Improving a minibinder against UPF0235 protein HRbin27_00914

The target is the bacterial UPF0235 protein HRbin27_00914.

Target sequence: MSLQLTEHRDGSIEFWVHLQPRAARTELAGLRDGALVVRVQSPPVDGAANEALRRFLAELLHVPSRQIAITAGARCRRKRVRVAGVRASDLRQLTASDADD

Starting binder sequence: SSPLMKLFIYLSNRIDDAVDEYERRAAAGGGGAAAAARRIAREIRQLRRQSEVVIRQLRQRRAENGDQDEEELADIEEQERINRLARRRFP

All structures and outcomes here are computed predictions, and none has been tested by experiment.

The first template (the best design so far, against which each mutant is judged) is the starting binder. What does A74E do in its third helix, where alanine grazes target W16, A72 and R80?

Result: The substitution is expected to hurt badly. E74 still only skims those residues, while binder E23 and E70 lose their salt bridges to target R32 and R80, and binder E71 leaves target T71. A larger, charged side chain may fit poorly here.

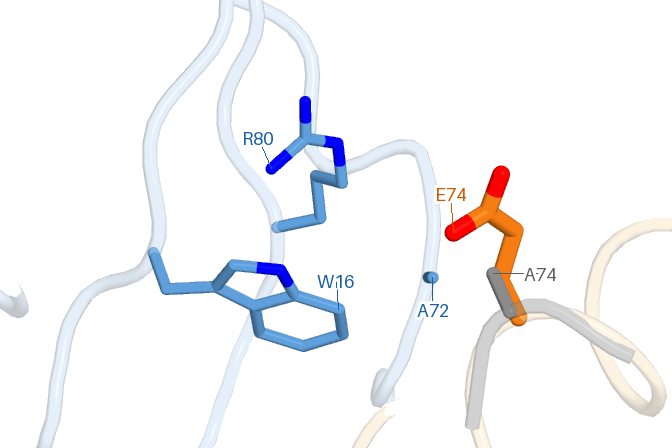
A74E beside target W16, A72 and R80, with the old side chain gray, the new one orange and target residues blue. Here and below, any dashes link polar atoms that lie close in one sampled model; the text counts only contacts that most of the models share.

In the first helix, binder D17 forms a salt bridge with R77 on a target loop. How does D17T fare?

Result: It is strongly disfavored by the calculation, and the binder has no reliable placement. Neutral threonine cannot balance arginine's charge, which suggests that this pairing anchors the helix.

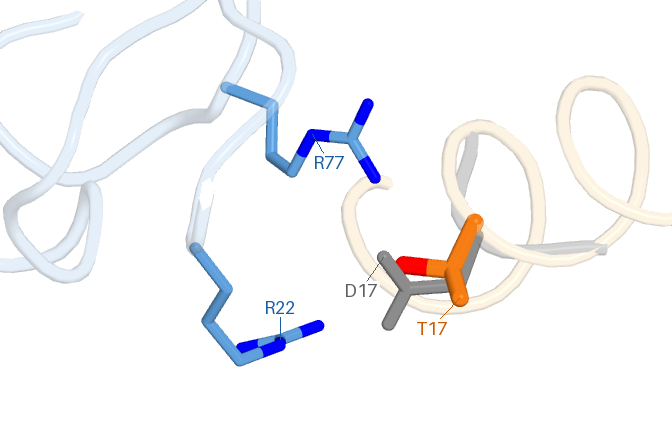
D17T laid onto the template's pose, with target R22 and R77.

Binder I9 rests against target R75 and C76, and binder E71 against target T71. What follows from combining I9W and E71Q?

Result: The pair is predicted to be very damaging. The binder shifts, W9 rests against R75 alone, and Q71 finds no stable partner. Despite new polar contacts, binder S1 and N13 lose their hydrogen bonds to target R75 and R77. Neither substitution can be blamed individually.

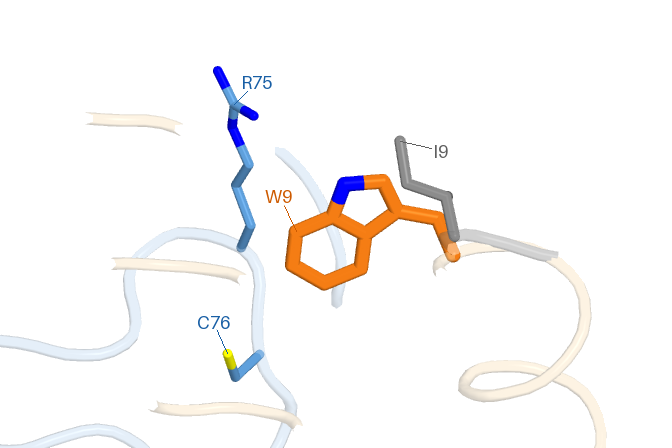
I9W with target R75 and C76, the old binder laid onto the new pose.

Binder E78, in the third helix, lies against W16 and R78 on the target's strands. What is the effect of E78I?

Result: Affinity is expected to fall sharply, and no dependable pose emerges. Isoleucine is hydrophobic and branches near the backbone, so it probably lacks the reach and charge that suit a site beside arginine.

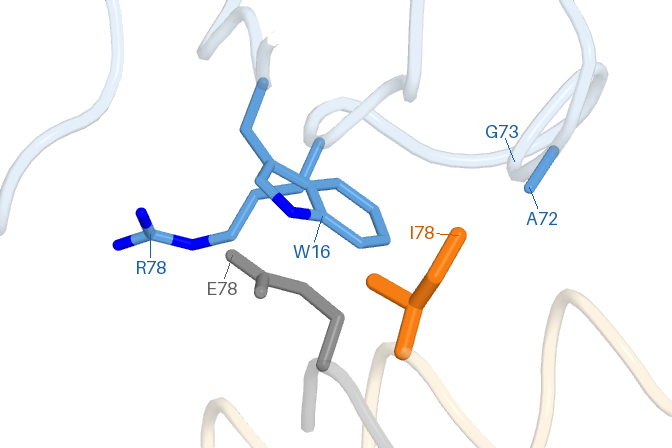
E78I with target W16, A72, G73 and R78.

What happens when D17V puts valine in place of the binder aspartate paired with target R77?

Result: The calculation strongly disfavors this mutant, again leaving its placement uncertain. Valine and threonine share both a branched shape and a lack of charge, so either could contribute, though the missing salt bridge is the simplest explanation.

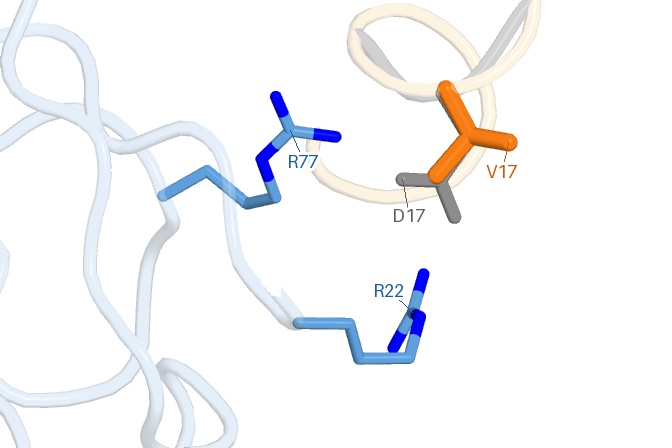
D17V laid onto the template's pose, with target R22 and R77.

Binder D75, in the third helix, hydrogen bonds to the backbone of target G73. How does lengthening it with D75E turn out?

Result: D75E is expected to help, and it enters the template. Glutamate keeps the hydrogen bond and also nestles against target A72 and G73. Its extra methylene seems to add packing without sacrificing the polar contact.

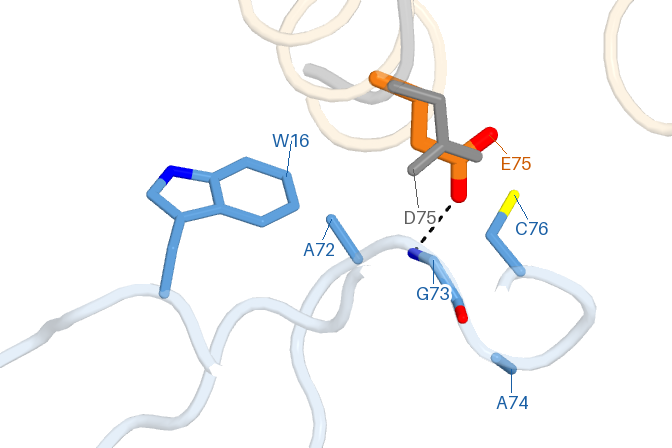
D75E with target W16, A72, G73, A74 and C76.

In the first helix, binder K6 brushes target R75, and binder D20 forms salt bridges with target R32 and R77. What do K6D and D20Y do together?

Result: They are expected to reduce affinity greatly. D6 gains a salt bridge to R75, but Y20 only leans on target Q20, and binder E70 loses its bridge to target R80. The new charge pair may not repay those lost, although the substitutions' effects cannot be separated.

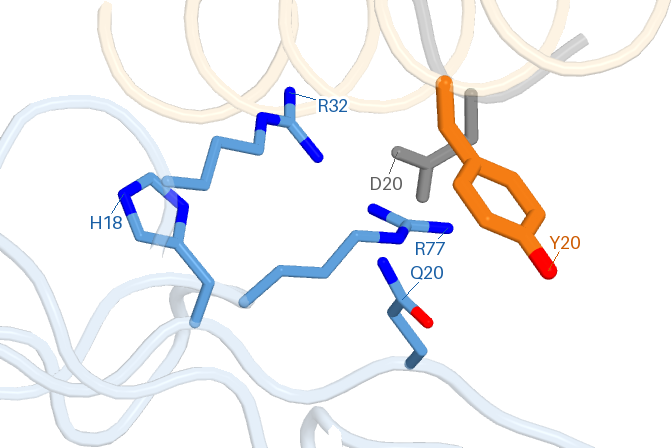
D20Y with target H18, Q20, R32 and R77.

What comes of I9L, which exchanges the binder isoleucine against target R75 and C76 for its isomer?

Result: The exchange is predicted to be damaging. Leucine makes only glancing contact with those residues, and binder N13 stops packing against target R77. Side-chain shape appears to matter here beyond hydrophobicity alone.

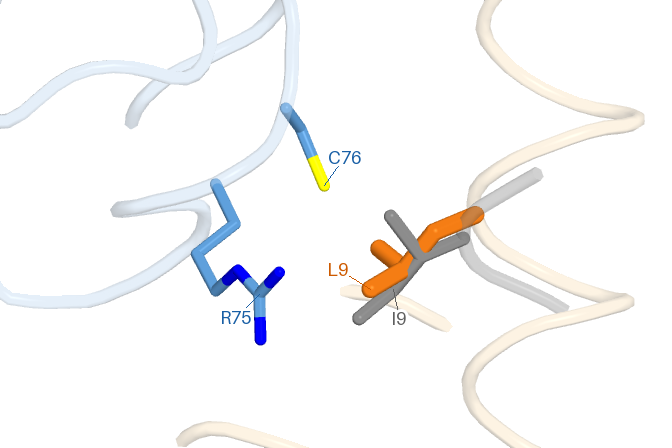
I9L with target R75 and C76.

Binder E71, in the third helix, sits against target T71. How does the shorter acid of E71D compare?

Result: It is disfavored by the calculation. D71 trades its packing against T71 for a salt bridge with target R80. That arginine already pairs with binder E70, so the new bridge may be worth less than the packing.

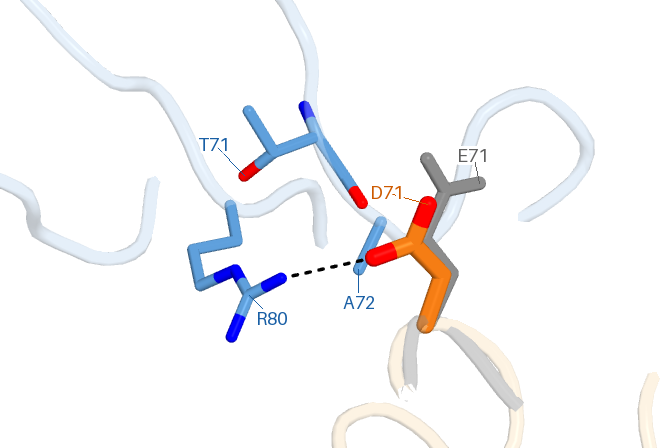
E71D with target T71, A72 and R80.

Binder D20 pairs with target R32 and R77, while binder E71 contacts target T71. What if D20Y is combined with E71S?

Result: This mutant is expected to hurt. Y20 hydrogen bonds to target H18 and Q20 and packs against them and R32, while S71 touches target A72. However, the salt bridges from position 20 disappear, binder N13 loses its hydrogen bonds to the target backbone, and binder R89 nears the similarly charged R32. These costs may outweigh the gains, but neither substitution is isolated.

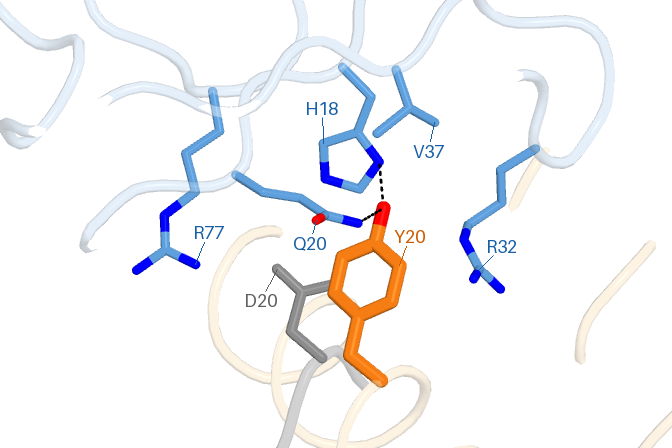
D20Y with target H18, Q20, R32, V37 and R77.

Binder M5, early in the first helix, has no consistent target partner, and binder L85, in the third, rests on target D33. How do M5Y and L85I fare together?

Result: The pair is predicted to be advantageous, and both join the template. Y5 grazes target R75, and I85 stays against D33. Binder D20 gains hydrogen bonds to target H18 and Q20 while losing its bridge to R77, and binder N13 replaces I9 against target C76. A subtle reseating may explain the gain, which cannot be assigned to either substitution.

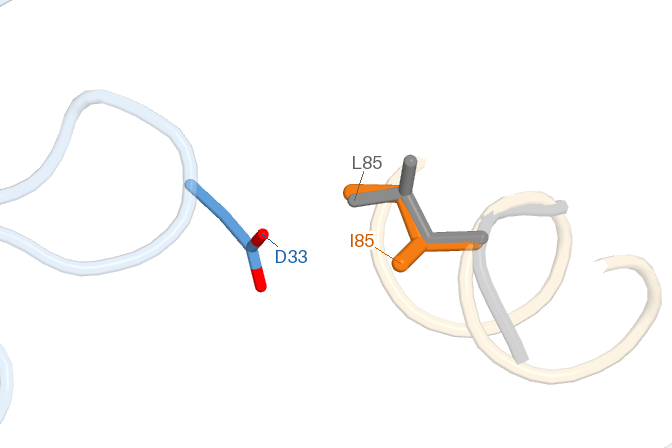
L85I with target D33.

Binder I85 now lies against D33 on a target loop. What does a positive charge, introduced by I85K, do there?

Result: A large loss of affinity is predicted. Lysine keeps the packing and forms a salt bridge with D33, but binder N13 leaves target C76 and binder D20 loses its hydrogen bond to target H18, regaining R77. The local contacts do not explain so large a decline.

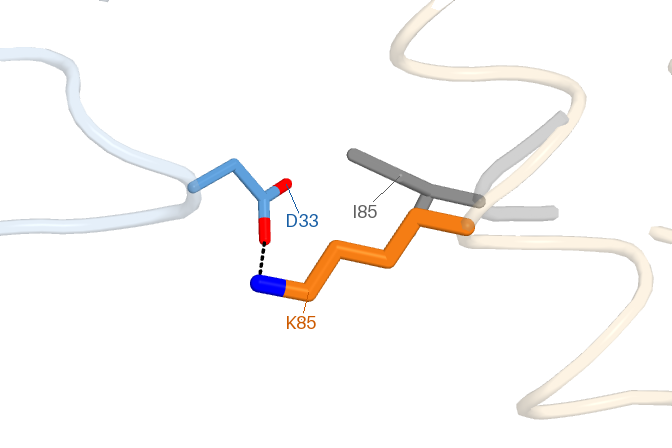
I85K with target D33.

Binder N13, in the first helix, hydrogen bonds to the backbone of target R75 and R77 and packs against C76 and R77. What does N13Y change?

Result: It is expected to hurt. Tyrosine reaches target P44 and V45 and still touches R77, but the backbone hydrogen bonds vanish, and binder I9 leaves target R75. The small amide probably grips this loop in a way that the ring cannot.

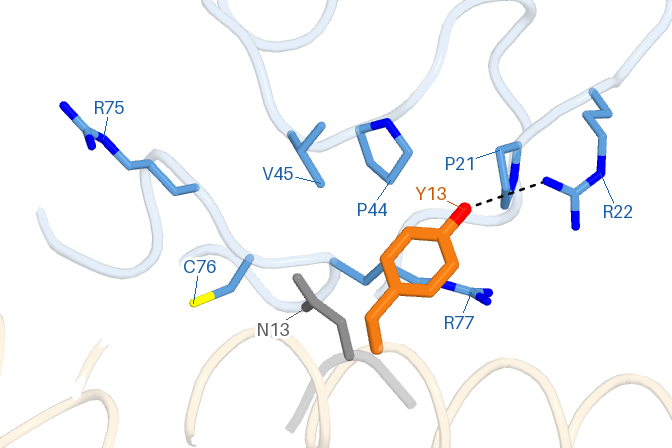
N13Y with target P21, R22, P44, V45, R75, C76 and R77.

In the current template, binder E78 packs against target W16 and R78 and forms a salt bridge with the latter. How does its neutral counterpart, E78Q, perform?

Result: The calculation disfavors it. Glutamine stays against W16 but loses R78, and salt bridges gained by the first helix do not compensate. Together with E78I, this suggests that negative charge matters here.

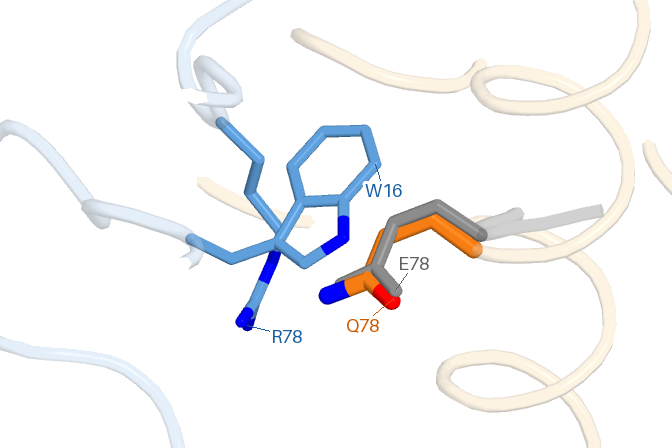
E78Q with target W16 and R78.

Binder E23, in the first helix, now has only faint contact with target R32. What is the effect of E23Q?

Result: It is predicted to be tolerated, with no clear change, so the template stays. Q23 hydrogen bonds to R32, and binder R89 pairs with target D33, while binder E78 loses its packing against target R78. The charge at position 23 seems dispensable in this template.

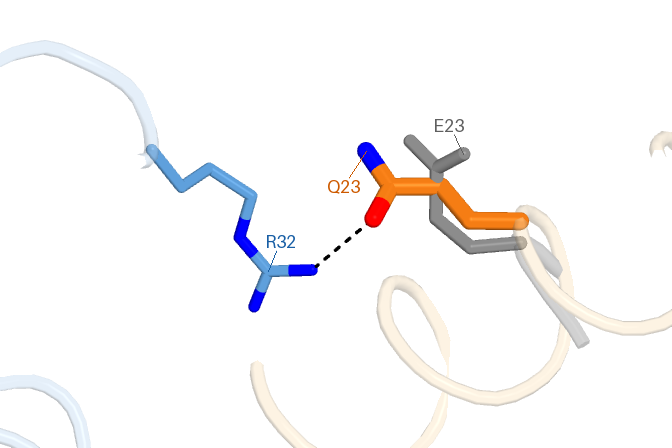
E23Q with target R32.

Binder D16, in the first helix, packs against target H18, R77 and R78 and forms a salt bridge with R78. What does D16S do?

Result: D16S is expected to enhance affinity, and it is carried into the template. Serine keeps only the contact with R77, while binder A74 settles against target W16. The contacts do not fully explain the gain, though a smaller residue may let the binder seat better while its E78 still pairs with R78.

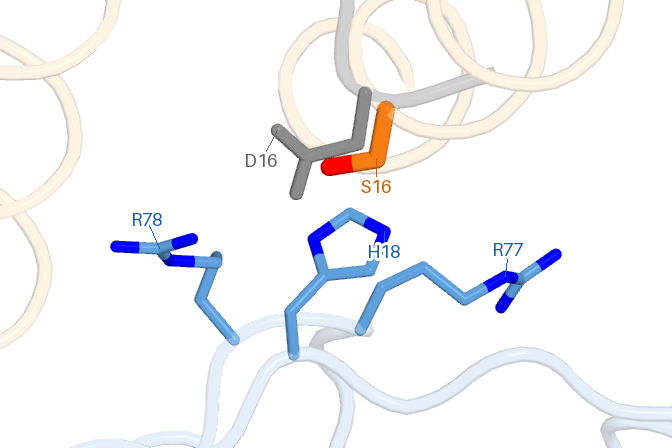
D16S with target H18, R77 and R78.

Binder I82, in the third helix, leans on target R78. How does I82L compare?

Result: The calculation rates it about level, and the template keeps isoleucine. Leucine touches target D33 as well as R78, but binder A74 and E78 lose packing against target W16 and R78, respectively. Gains and losses plausibly cancel.

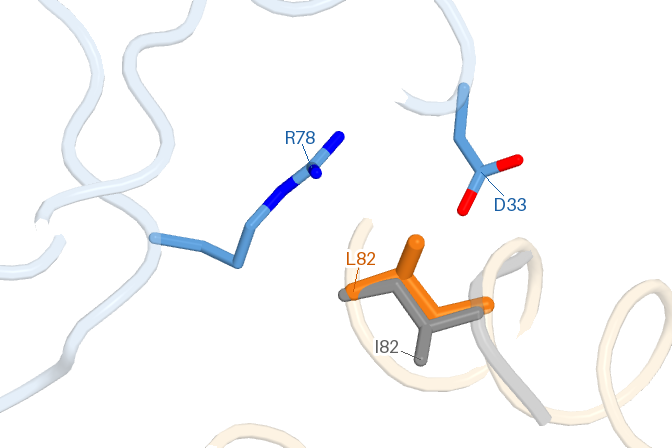
I82L with target D33 and R78.

Binder D20 now hydrogen bonds to target H18 and Q20, packs against Q20 and forms a salt bridge with R32. What follows from extending it with D20E?

Result: The mutant is predicted to be severely damaging. E20 retains only the bond to H18, binder S1 loses its hydrogen bond to target R75, and binder N13 loses its packing against target C76 and R77. Since the charge is unchanged, aspartate's shorter length probably matters.

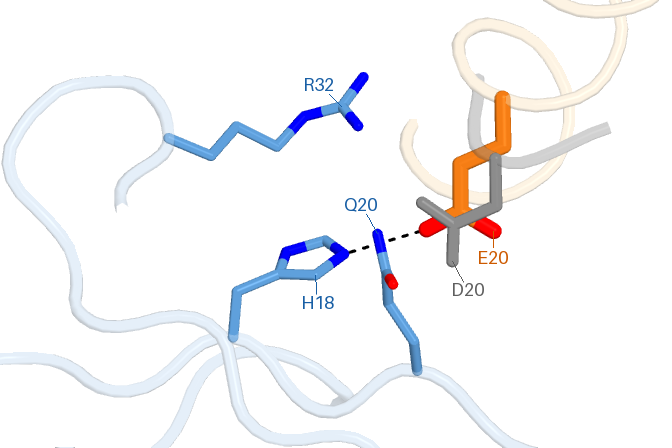
D20E with target H18, Q20 and R32.

What happens when E23L makes the binder residue that skims target R32 hydrophobic?

Result: It is predicted to be tolerated without clear benefit, and is not adopted. Leucine likewise only brushes R32, and binder R89 gains a salt bridge with target D33. As with glutamine, the position appears to contribute little.

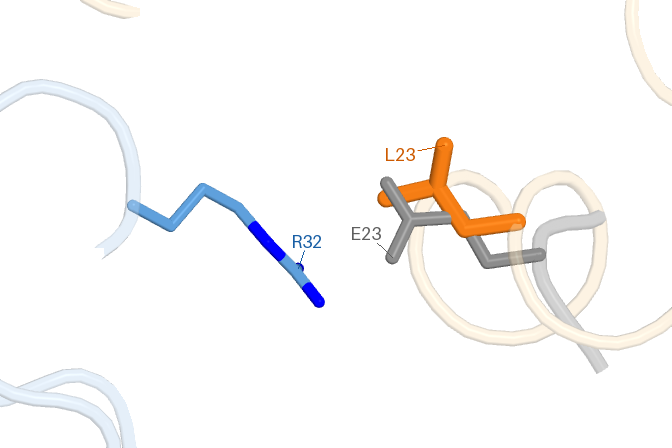
E23L with target R32.

The best design overall carries M5Y, D16S, D75E and L85I. The calculation favors it strongly over the starting binder and models its interface with confidence.

Final binder sequence: SSPLYKLFIYLSNRISDAVDEYERRAAAGGGGAAAAARRIAREIRQLRRQSEVVIRQLRQRRAENGDQDEEELAEIEEQERINRIARRRFP

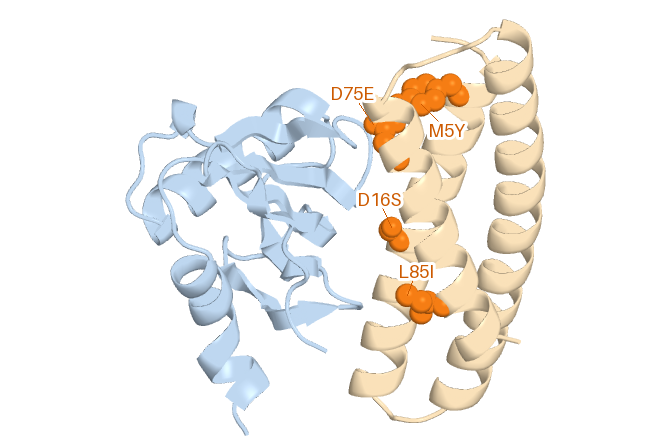
The final complex, with the target pale blue, the binder pale orange and side chains that differ from the start as orange spheres.

The predictions favor a binder that meets this target's arginines with carefully placed acids and grips the backbone of its G73 to R77 loop. In the binder's first helix, they favor aspartate at 17 for target R77, aspartate at 20 for target H18, Q20 and R32, asparagine at 13 for the loop backbone, and isoleucine at 9 against target R75. Serine is preferred to aspartate at 16, while 23 accepts glutamine or leucine.

In the binder's third helix, they favor glutamate at 71 against target T71, at 75 along target A72 and G73, and at 78 against target W16 and R78. Binder E70, never substituted, pairs with target R80. Position 74 suits alanine, 82 takes isoleucine or leucine, and isoleucine at 85 is favored in combination with tyrosine at 5.

The predictions argue against removing the charge at binder positions 17 or 78, lengthening the acid at 20, shortening it at 71, or placing tyrosine at 13, glutamate at 74 or lysine at 85. An added salt bridge is not enough on its own: side-chain length and fit appear to matter as much as charge.